# Tuning a minibinder against a DUF167 protein

The target is a DUF167 domain-containing protein from Candidatus Nanohaloarchaeota archaeon SVXNc. Its binding site spans strands, loops and one face of a helix, mixing hydrophobic and charged side chains.

Target sequence, possibly one domain of the protein: MTEFYVKVNPGSEEFKIENGLMPEIYLISEPENGRANSELTEKLSQVLDSRVGIVSGAKSRRKKLVTDLTEKELEKRLSSIQ

Starting binder, 80 residues long: SRTPREKLDDLRRGVEAVRARRAAAGAPPEAESDDEFDALEDAMSELVRAVGLPVANFRRPPTLDDMERTLDRLERRLSQ

A model of the two together, with the target as the first chain:
Amino acid sequence: MTEFYVKVNPGSEEFKIENGLMPEIYLISEPENGRANSELTEKLSQVLDSRVGIVSGAKSRRKKLVTDLTEKELEKRLSSIQ
Amino acid sequence: SRTPREKLDDLRRGVEAVRARRAAAGAPPEAESDDEFDALEDAMSELVRAVGLPVANFRRPPTLDDMERTLDRLERRLSQ
Repeated sequence: MTEFYVKVNPGSEEFKIENGLMPEIYLISEPENGRANSELTEKLSQVLDSRVGIVSGAKSRRKKLVTDLTEKELEKRLSSIQ
Repeated sequence: SRTPREKLDDLRRGVEAVRARRAAAGAPPEAESDDEFDALEDAMSELVRAVGLPVANFRRPPTLDDMERTLDRLERRLSQ
């Protein structure tokens, strides 16, 4: 399992993933009641075609996540979003 | 309106300013984010996207050292 970090921007007009100093995830859902966190894990799991969970930072815009991908595979998939 | 080179130079000065401020206050270079650090991160991320620098660092939240390494990579990209 591989841990990784993303910056989350809730309340966006659309879901999207952008490159930056770290991966930036734009979520449509508002942050309240765990809605943005649920969208984050659901949408990233679909994009990465692998399970994604939140390890820490549930109330932070910088979140630590975990995936079943290897580090090498995760790097390849994240870099392809450009 | 500013060119990528001008943005890079502004960002490098900004990172140096944050590092100096944290050192003067006795804070470690890897102190948690503040408003000035966040503004640098956002502006640097925009430049990263504009020049097409590959792969964000996903292993840890960025530090000032990470920003300096990113500035060096941006410098090399703009020199190509």

All structures and effects on binding described here are computed, not measured. Each step makes substitutions in the incumbent, the best binder so far.

## Step 1. Arginine 49 to tyrosine

Once arginine 49 becomes tyrosine, the binder is predicted to bind more tightly. In binder helix 2, Arg49 forms salt bridges with target Glu18 and Glu24 and a hydrogen bond to the Asn19 backbone. Tyrosine keeps only the packing against Glu18.

In the following binder loop, Leu53 loses its hydrogen bond to target Asn19, while Val55 and Asn57 gain contacts with target Met22 and Leu21, respectively. This rearrangement may outweigh the lost charge pairs. The variant becomes the incumbent.

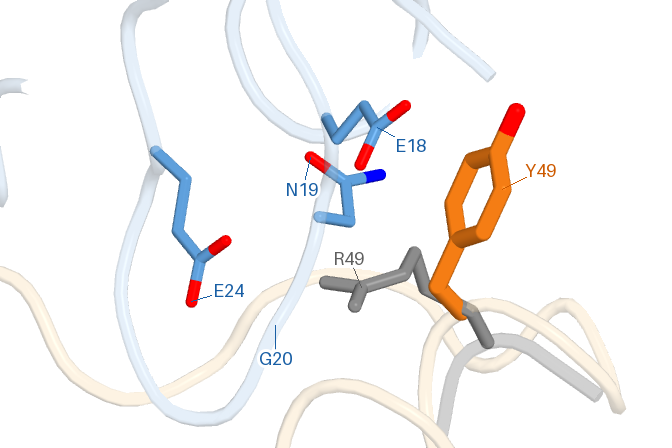
Arginine 49 to tyrosine, with the old side chain gray, the new one orange, and target Glu18, Asn19, Gly20 and Glu24 blue. Each close-up shows one of several predicted models, with close polar atoms joined by dashes; the description keeps to bonds found in a majority of the models.

## Step 2. Valine 48 to threonine

For the valine 48 to threonine variant, predicted affinity declines sharply. Both side chains rest on target Gly20 from helix 2, but binder Val55 and Asn57 lose their contacts with target Leu78 and Leu21. Threonine has nearly valine's shape, so the likely cost is a hydroxyl in a snug nonpolar contact. Val48 stays.

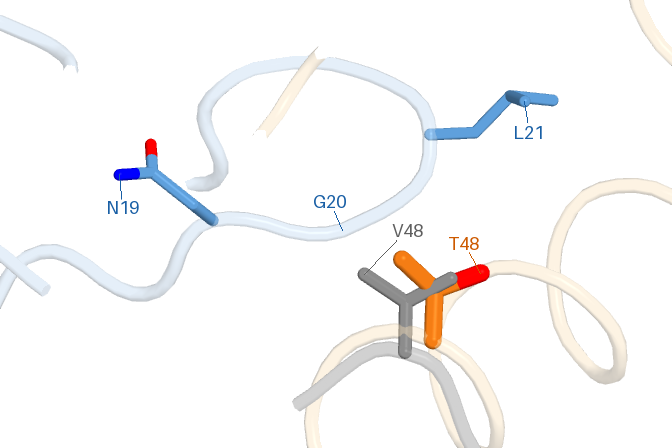
Valine 48 to threonine, beside target Asn19, Gly20 and Leu21.

## Step 3. Serine 45 to aspartate, proline 62 to arginine

Carrying serine 45 to aspartate and proline 62 to arginine, the binder forms a far weaker modelled interaction than the incumbent. Ser45, in helix 2, lies against target Gly20 and hydrogen-bonds to Glu24 and the Leu21 backbone. Binder loop residue Pro62 covers target Leu21 and Met22.

The variant cannot be placed reliably on the target. Repulsion from Glu24 and lost proline packing are both plausible causes, and neither substitution is kept.

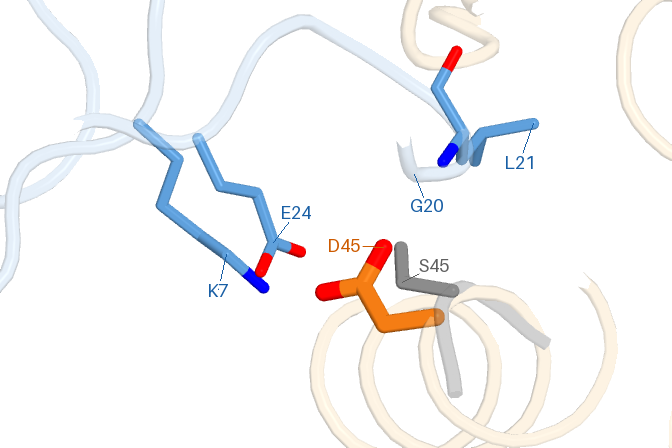
Serine 45 to aspartate, overlaid on the earlier design's pose, with target Lys7, Gly20, Leu21 and Glu24.

## Step 4. Arginine 59 to tyrosine

With arginine 59 changed to tyrosine, the binder is expected to bind more loosely. This loop arginine pairs with Glu71 and Glu75 on the target helix. Tyrosine touches target Thr2 and Glu71 but cannot form salt bridges, which probably explains the decline. Binder Val55 and Asn57 also lose contacts, and the incumbent stands.

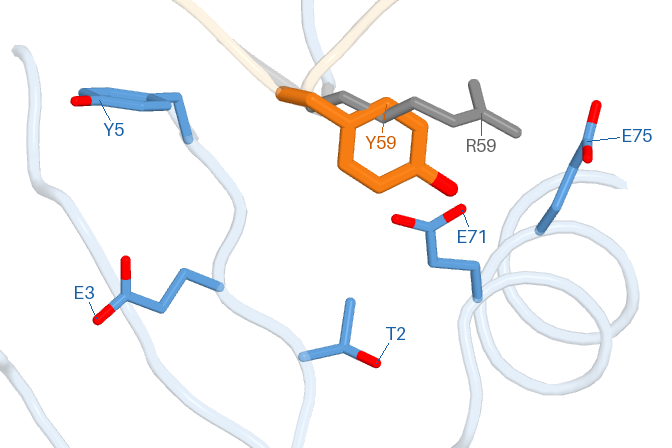
Arginine 59 to tyrosine, near target Thr2, Glu71 and Glu75.

## Step 5. Proline 54 to glutamine

For the proline 54 to glutamine variant, computed affinity improves. This loop position only grazes the target, at Asn19 and Ser79 before and Gln82 afterward. Binder Ala56 and Met44 gain packing on target Asn19 and Leu21, although binder Val55 loses packing and Glu41 approaches the like charge of target Glu24.

Proline restricts the backbone, so its removal may let the loop settle more favorably. Gln54 joins Tyr49 in the incumbent.

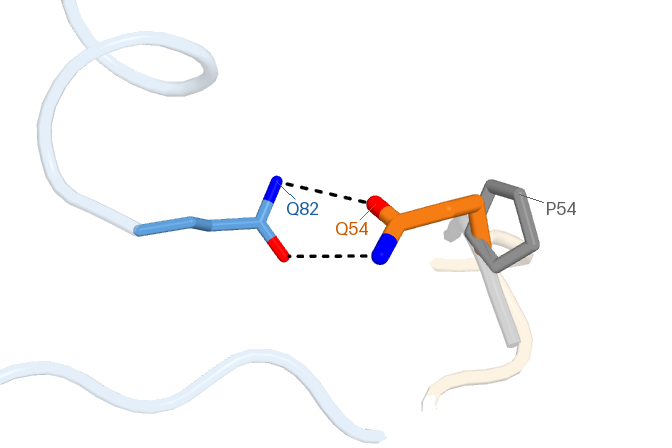
Proline 54 to glutamine, with the old binder overlaid on the new pose, near target Gln82.

## Step 6. Aspartate 38 to glutamine, aspartate 42 to tryptophan

Carrying aspartate 38 to glutamine and aspartate 42 to tryptophan, the binder has a predicted interaction much weaker than the incumbent's. Both helix 2 aspartates form salt bridges with target Arg62, and Asp42 also reaches target Lys7 and Arg61. No dependable binding geometry emerges for the variant. Lost charge, tryptophan's bulk or both could be responsible, and the pair is discarded.

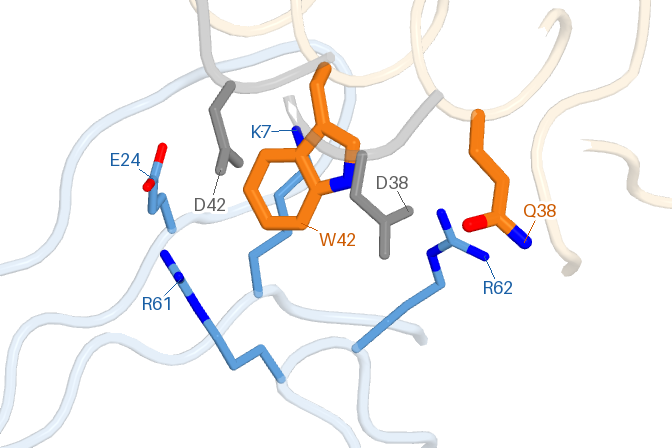
Aspartate 38 to glutamine and aspartate 42 to tryptophan, with target Lys7, Glu24, Arg61 and Arg62.

## Step 7. Valine 55 to threonine

Once valine 55 becomes threonine, the binder is predicted to hold the target more loosely. Either loop residue merely brushes target Gly20 and Leu21, and the new hydroxyl finds no target partner. Binder Glu41 is no longer close to target Glu24, which should do no harm, so the contacts offer little explanation. The incumbent keeps valine.

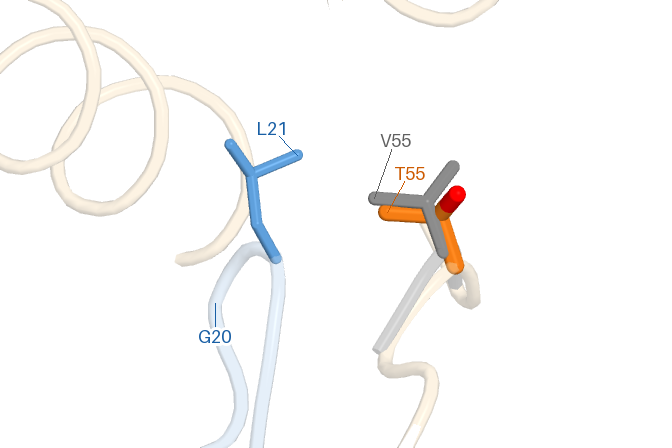
Valine 55 to threonine, beside target Gly20 and Leu21.

## Step 8. Valine 48 to alanine

For the valine 48 to alanine variant, modelled affinity falls steeply. Alanine loses valine's steady contact with target Gly20, and Thr70 in binder helix 3 leaves target Leu21. Glycine has no side chain, so the binder must supply the bulk to meet it. Together with step 2, this suggests a need for both reach and nonpolar character. Val48 is retained.

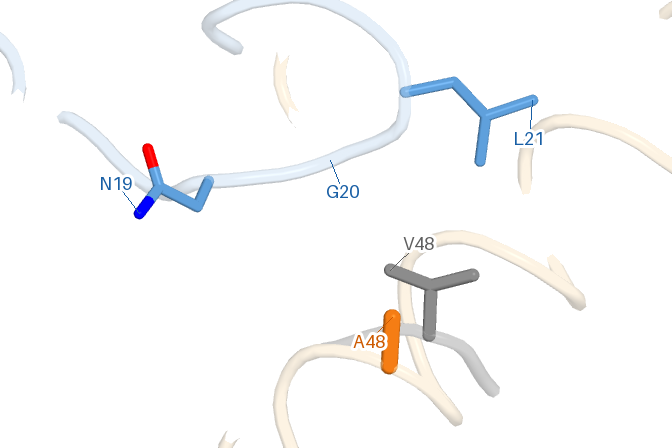
Valine 48 to alanine, with target Asn19, Gly20 and Leu21.

## Step 9. Glutamate 41 to phenylalanine

With glutamate 41 changed to phenylalanine, the computed interaction is weaker than the incumbent's. Glu41, in helix 2, forms salt bridges with target Lys7 and Arg62, despite lying near target Glu24. Phenylalanine packs against target Lys7, Leu21, Met22 and Arg62, but the broader contact apparently fails to repay the lost charge pairing. Glu41 stays.

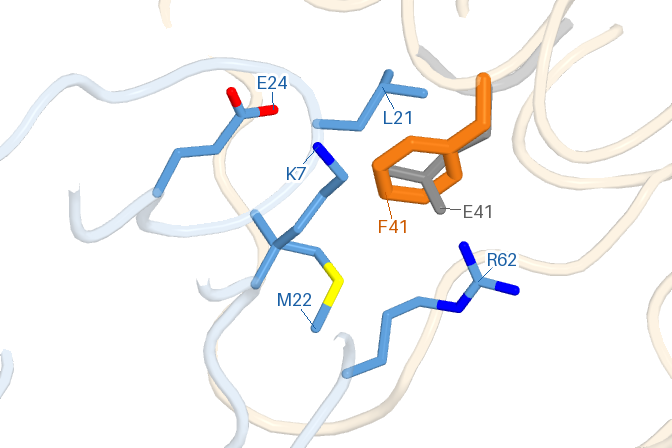
Glutamate 41 to phenylalanine, among target Lys7, Leu21, Met22, Glu24 and Arg62.

## Step 10. Arginine 60 to methionine

Once arginine 60 becomes methionine, the binder is expected to bind far more loosely. Both loop residues only skim target Tyr5, so direct contact does not explain the loss. The effect may be indirect: binder Ser45 loses its hydrogen bond to target Glu24, binder Asp42 approaches that same acid, and binder Phe58 leaves target Glu71. The substitution is dropped.

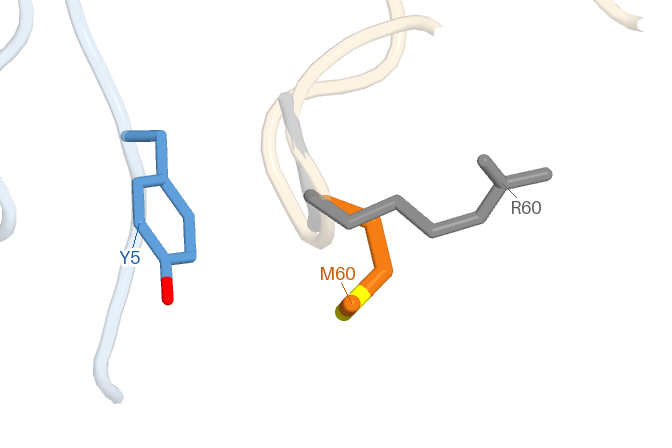
Arginine 60 to methionine, beside target Tyr5.

## Step 11. Phenylalanine 58 to proline

For the phenylalanine 58 to proline variant, predicted affinity declines greatly. Phe58 reaches from the binder loop into a pocket lined by target Phe4, Pro23, Glu71, Leu74, Glu75 and Leu78. Proline preserves the backbone hydrogen bond with target Tyr5 but packs against only Pro23 and Leu78. An underfilled pocket is the likely cost, and Phe58 remains.

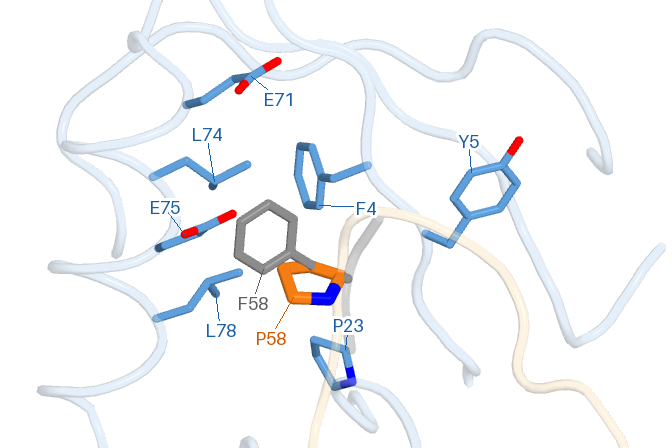
Phenylalanine 58 to proline, with target Phe4, Tyr5, Pro23, Leu74 and Leu78.

## Step 12. Phenylalanine 58 to histidine, proline 61 to valine

Carrying phenylalanine 58 to histidine and proline 61 to valine, the binder forms a modelled interaction that roughly matches the incumbent's. Histidine keeps the pocket contacts and adds a hydrogen bond to target Glu71. Further along the loop, valine retains proline's contact with target Tyr5 and also reaches Arg62.

Another flat ring seems acceptable in the pocket, though the two substitutions could be offsetting each other. The incumbent is unchanged.

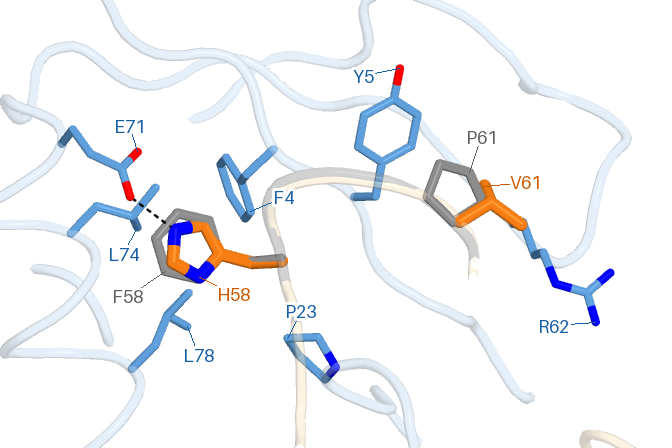
Phenylalanine 58 to histidine and proline 61 to valine, with target Phe4, Tyr5, Pro23, Arg62 and Glu71.

## Step 13. Arginine 59 to histidine

With arginine 59 changed to histidine, predicted binding is looser. Histidine touches and hydrogen-bonds to target Glu71, but the salt bridges to Glu71 and Glu75 disappear. As with tyrosine, a largely neutral ring appears a poor replacement for a long, positive side chain facing this acidic patch. Arg59 stays.

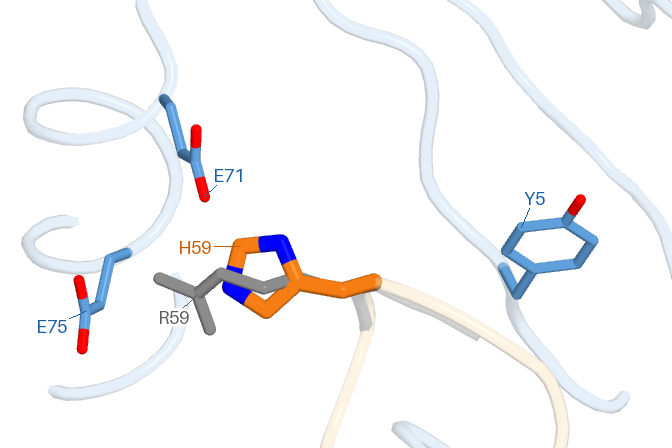
Arginine 59 to histidine, near target Tyr5, Glu71 and Glu75.

## Step 14. Tyrosine 49 to arginine, valine 55 to threonine

For the variant combining tyrosine 49 to arginine with valine 55 to threonine, computed affinity improves. Arg49 recovers its salt bridges to target Glu18 and Glu24 and its bond to the Asn19 backbone. Thr55 now hydrogen-bonds to target Asn19 and the Gly20 backbone, while the backbones of binder Leu53 and Ala56 also engage Asn19.

Threonine alone is unfavorable in step 7, where the only difference is Tyr49. Arginine may therefore position the two loops so that threonine finds partners. Both substitutions enter the incumbent, alongside Gln54.

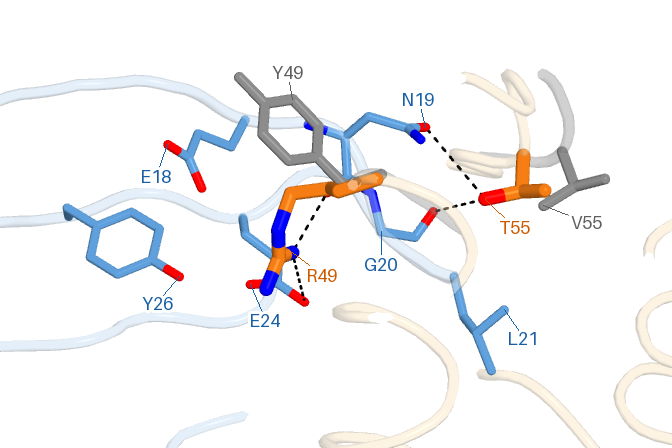
Tyrosine 49 to arginine and valine 55 to threonine, with target Glu18, Asn19, Gly20 and Glu24.

## Step 15. Aspartate 42 to alanine

Carrying aspartate 42 to alanine, the binder is predicted to interact about as strongly as the incumbent. Salt bridges from helix 2 to target Lys7 and Arg61 give way to a glancing contact with Lys7, against which binder Glu41 now packs. That packing may compensate, or the bridges may contribute little in competition with water. Asp42 is kept.

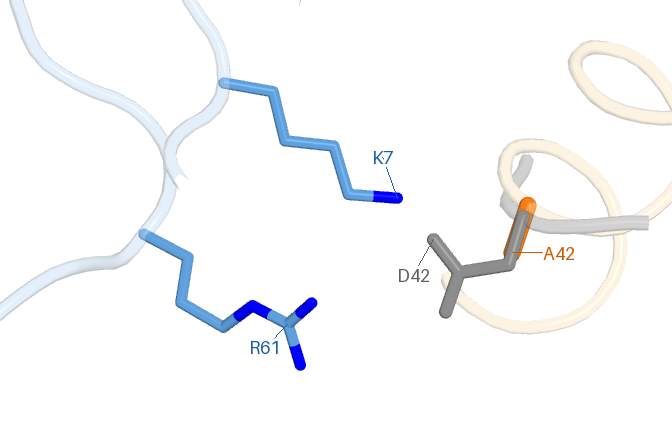
Aspartate 42 to alanine, beside target Lys7 and Arg61.

## Step 16. Leucine 11 to alanine, aspartate 42 to alanine

Once leucine 11 and aspartate 42 both become alanine, the binder is expected to bind more loosely. Position 42 loses the same bridges as before, and position 11, in helix 1, has no lasting target contact in either form. Binder Glu41 leaves target Leu21, and binder Thr55 loses a hydrogen bond to target Asn19.

Since Ala42 alone is about neutral, suspicion falls on Ala11 or the combination, perhaps through poorer support of the binder's fold. Neither is adopted.

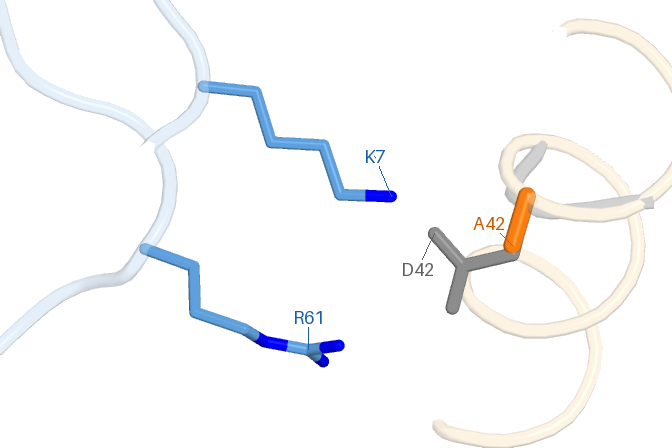
Aspartate 42 to alanine in the double variant, with target Lys7 and Arg61.

## Step 17. Arginine 49 to phenylalanine

For the arginine 49 to phenylalanine variant, modelled affinity declines. Like tyrosine in step 1, the ring retains only packing against target Glu18. Here, however, binder Thr55 also loses its hydrogen bonds to target Asn19. The opposite outcomes suggest that arginine's value depends on the neighboring loop, although the two rings also differ by a hydroxyl. Arg49 remains.

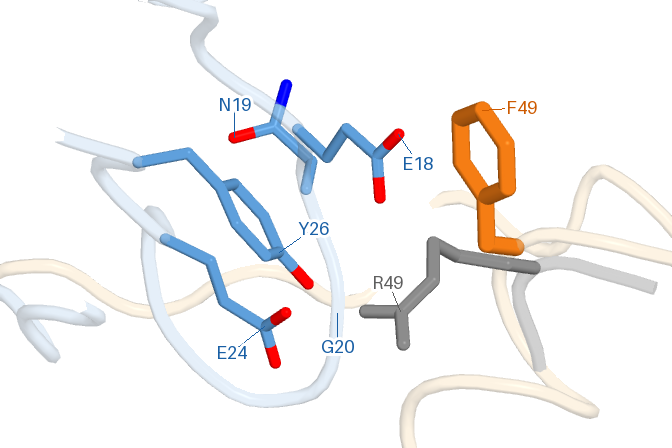
Arginine 49 to phenylalanine, near target Glu18, Asn19, Glu24 and Tyr26.

## Step 18. Serine 33 to arginine, alanine 56 to arginine

Carrying serine 33 to arginine and alanine 56 to arginine, the binder forms a far weaker predicted interaction than the incumbent. At loop position 33, a hydrogen bond to target Arg62 becomes a close approach of like charges. Binder Ala56 fits against target Pro23 and bonds through its backbone to Asn19 and Gly20, whereas Arg56 only grazes target Ser79. Either change could account for the loss, and both are rejected.

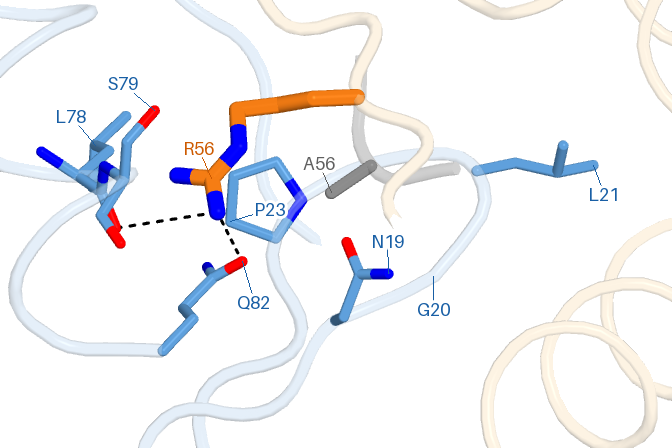
Alanine 56 to arginine, with target Asn19, Gly20, Pro23 and Ser79.

## The resulting design and the target's preferences

The best design comes from step 14 and is predicted to bind far better than the start. It differs only by proline 54 to glutamine and valine 55 to threonine, since position 49 returns to arginine.

Final sequence: SRTPREKLDDLRRGVEAVRARRAAAGAPPEAESDDEFDALEDAMSELVRAVGLQTANFRRPPTLDDMERTLDRLERRLSQ

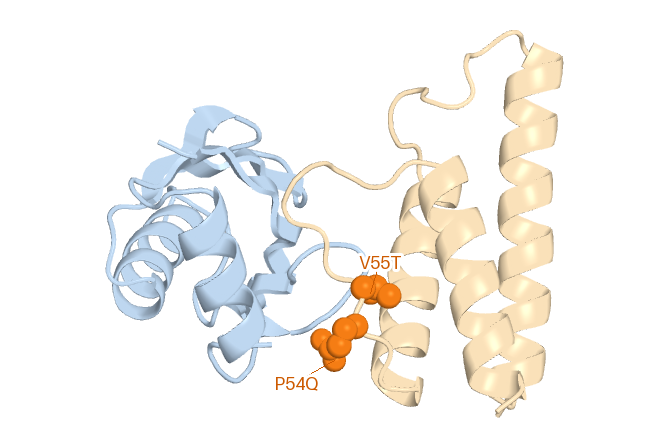
The final complex, with the target pale blue, the binder pale orange, and side chains that differ from the start as orange spheres.

The predictions favor a binder that encloses the target loop from Asn19 to Pro23. Nonpolar Val48 and small, polar Ser45 meet target Gly20, while binder Met44, Pro62, Met67 and Thr70 surround target Leu21. The binder loop fares best with glutamine rather than proline at 54, Thr55 accompanied by Arg49, and probably a small residue at 56.

Beyond that loop, they favor a flat ring at binder position 58 to fill the pocket, arginine at 59 facing target Glu71 and Glu75, and acidic residues at 41 and possibly 38 facing target Arg62. Binder Asp42 appears dispensable on its own, whereas Arg60 and probably Leu11 matter despite little or no target contact. The changes to avoid are shrinking position 48 or making it polar, underfilling the pocket, trading the charges at 41 or 59 for rings and, more tentatively, placing like charges beside target Glu24 or Arg62.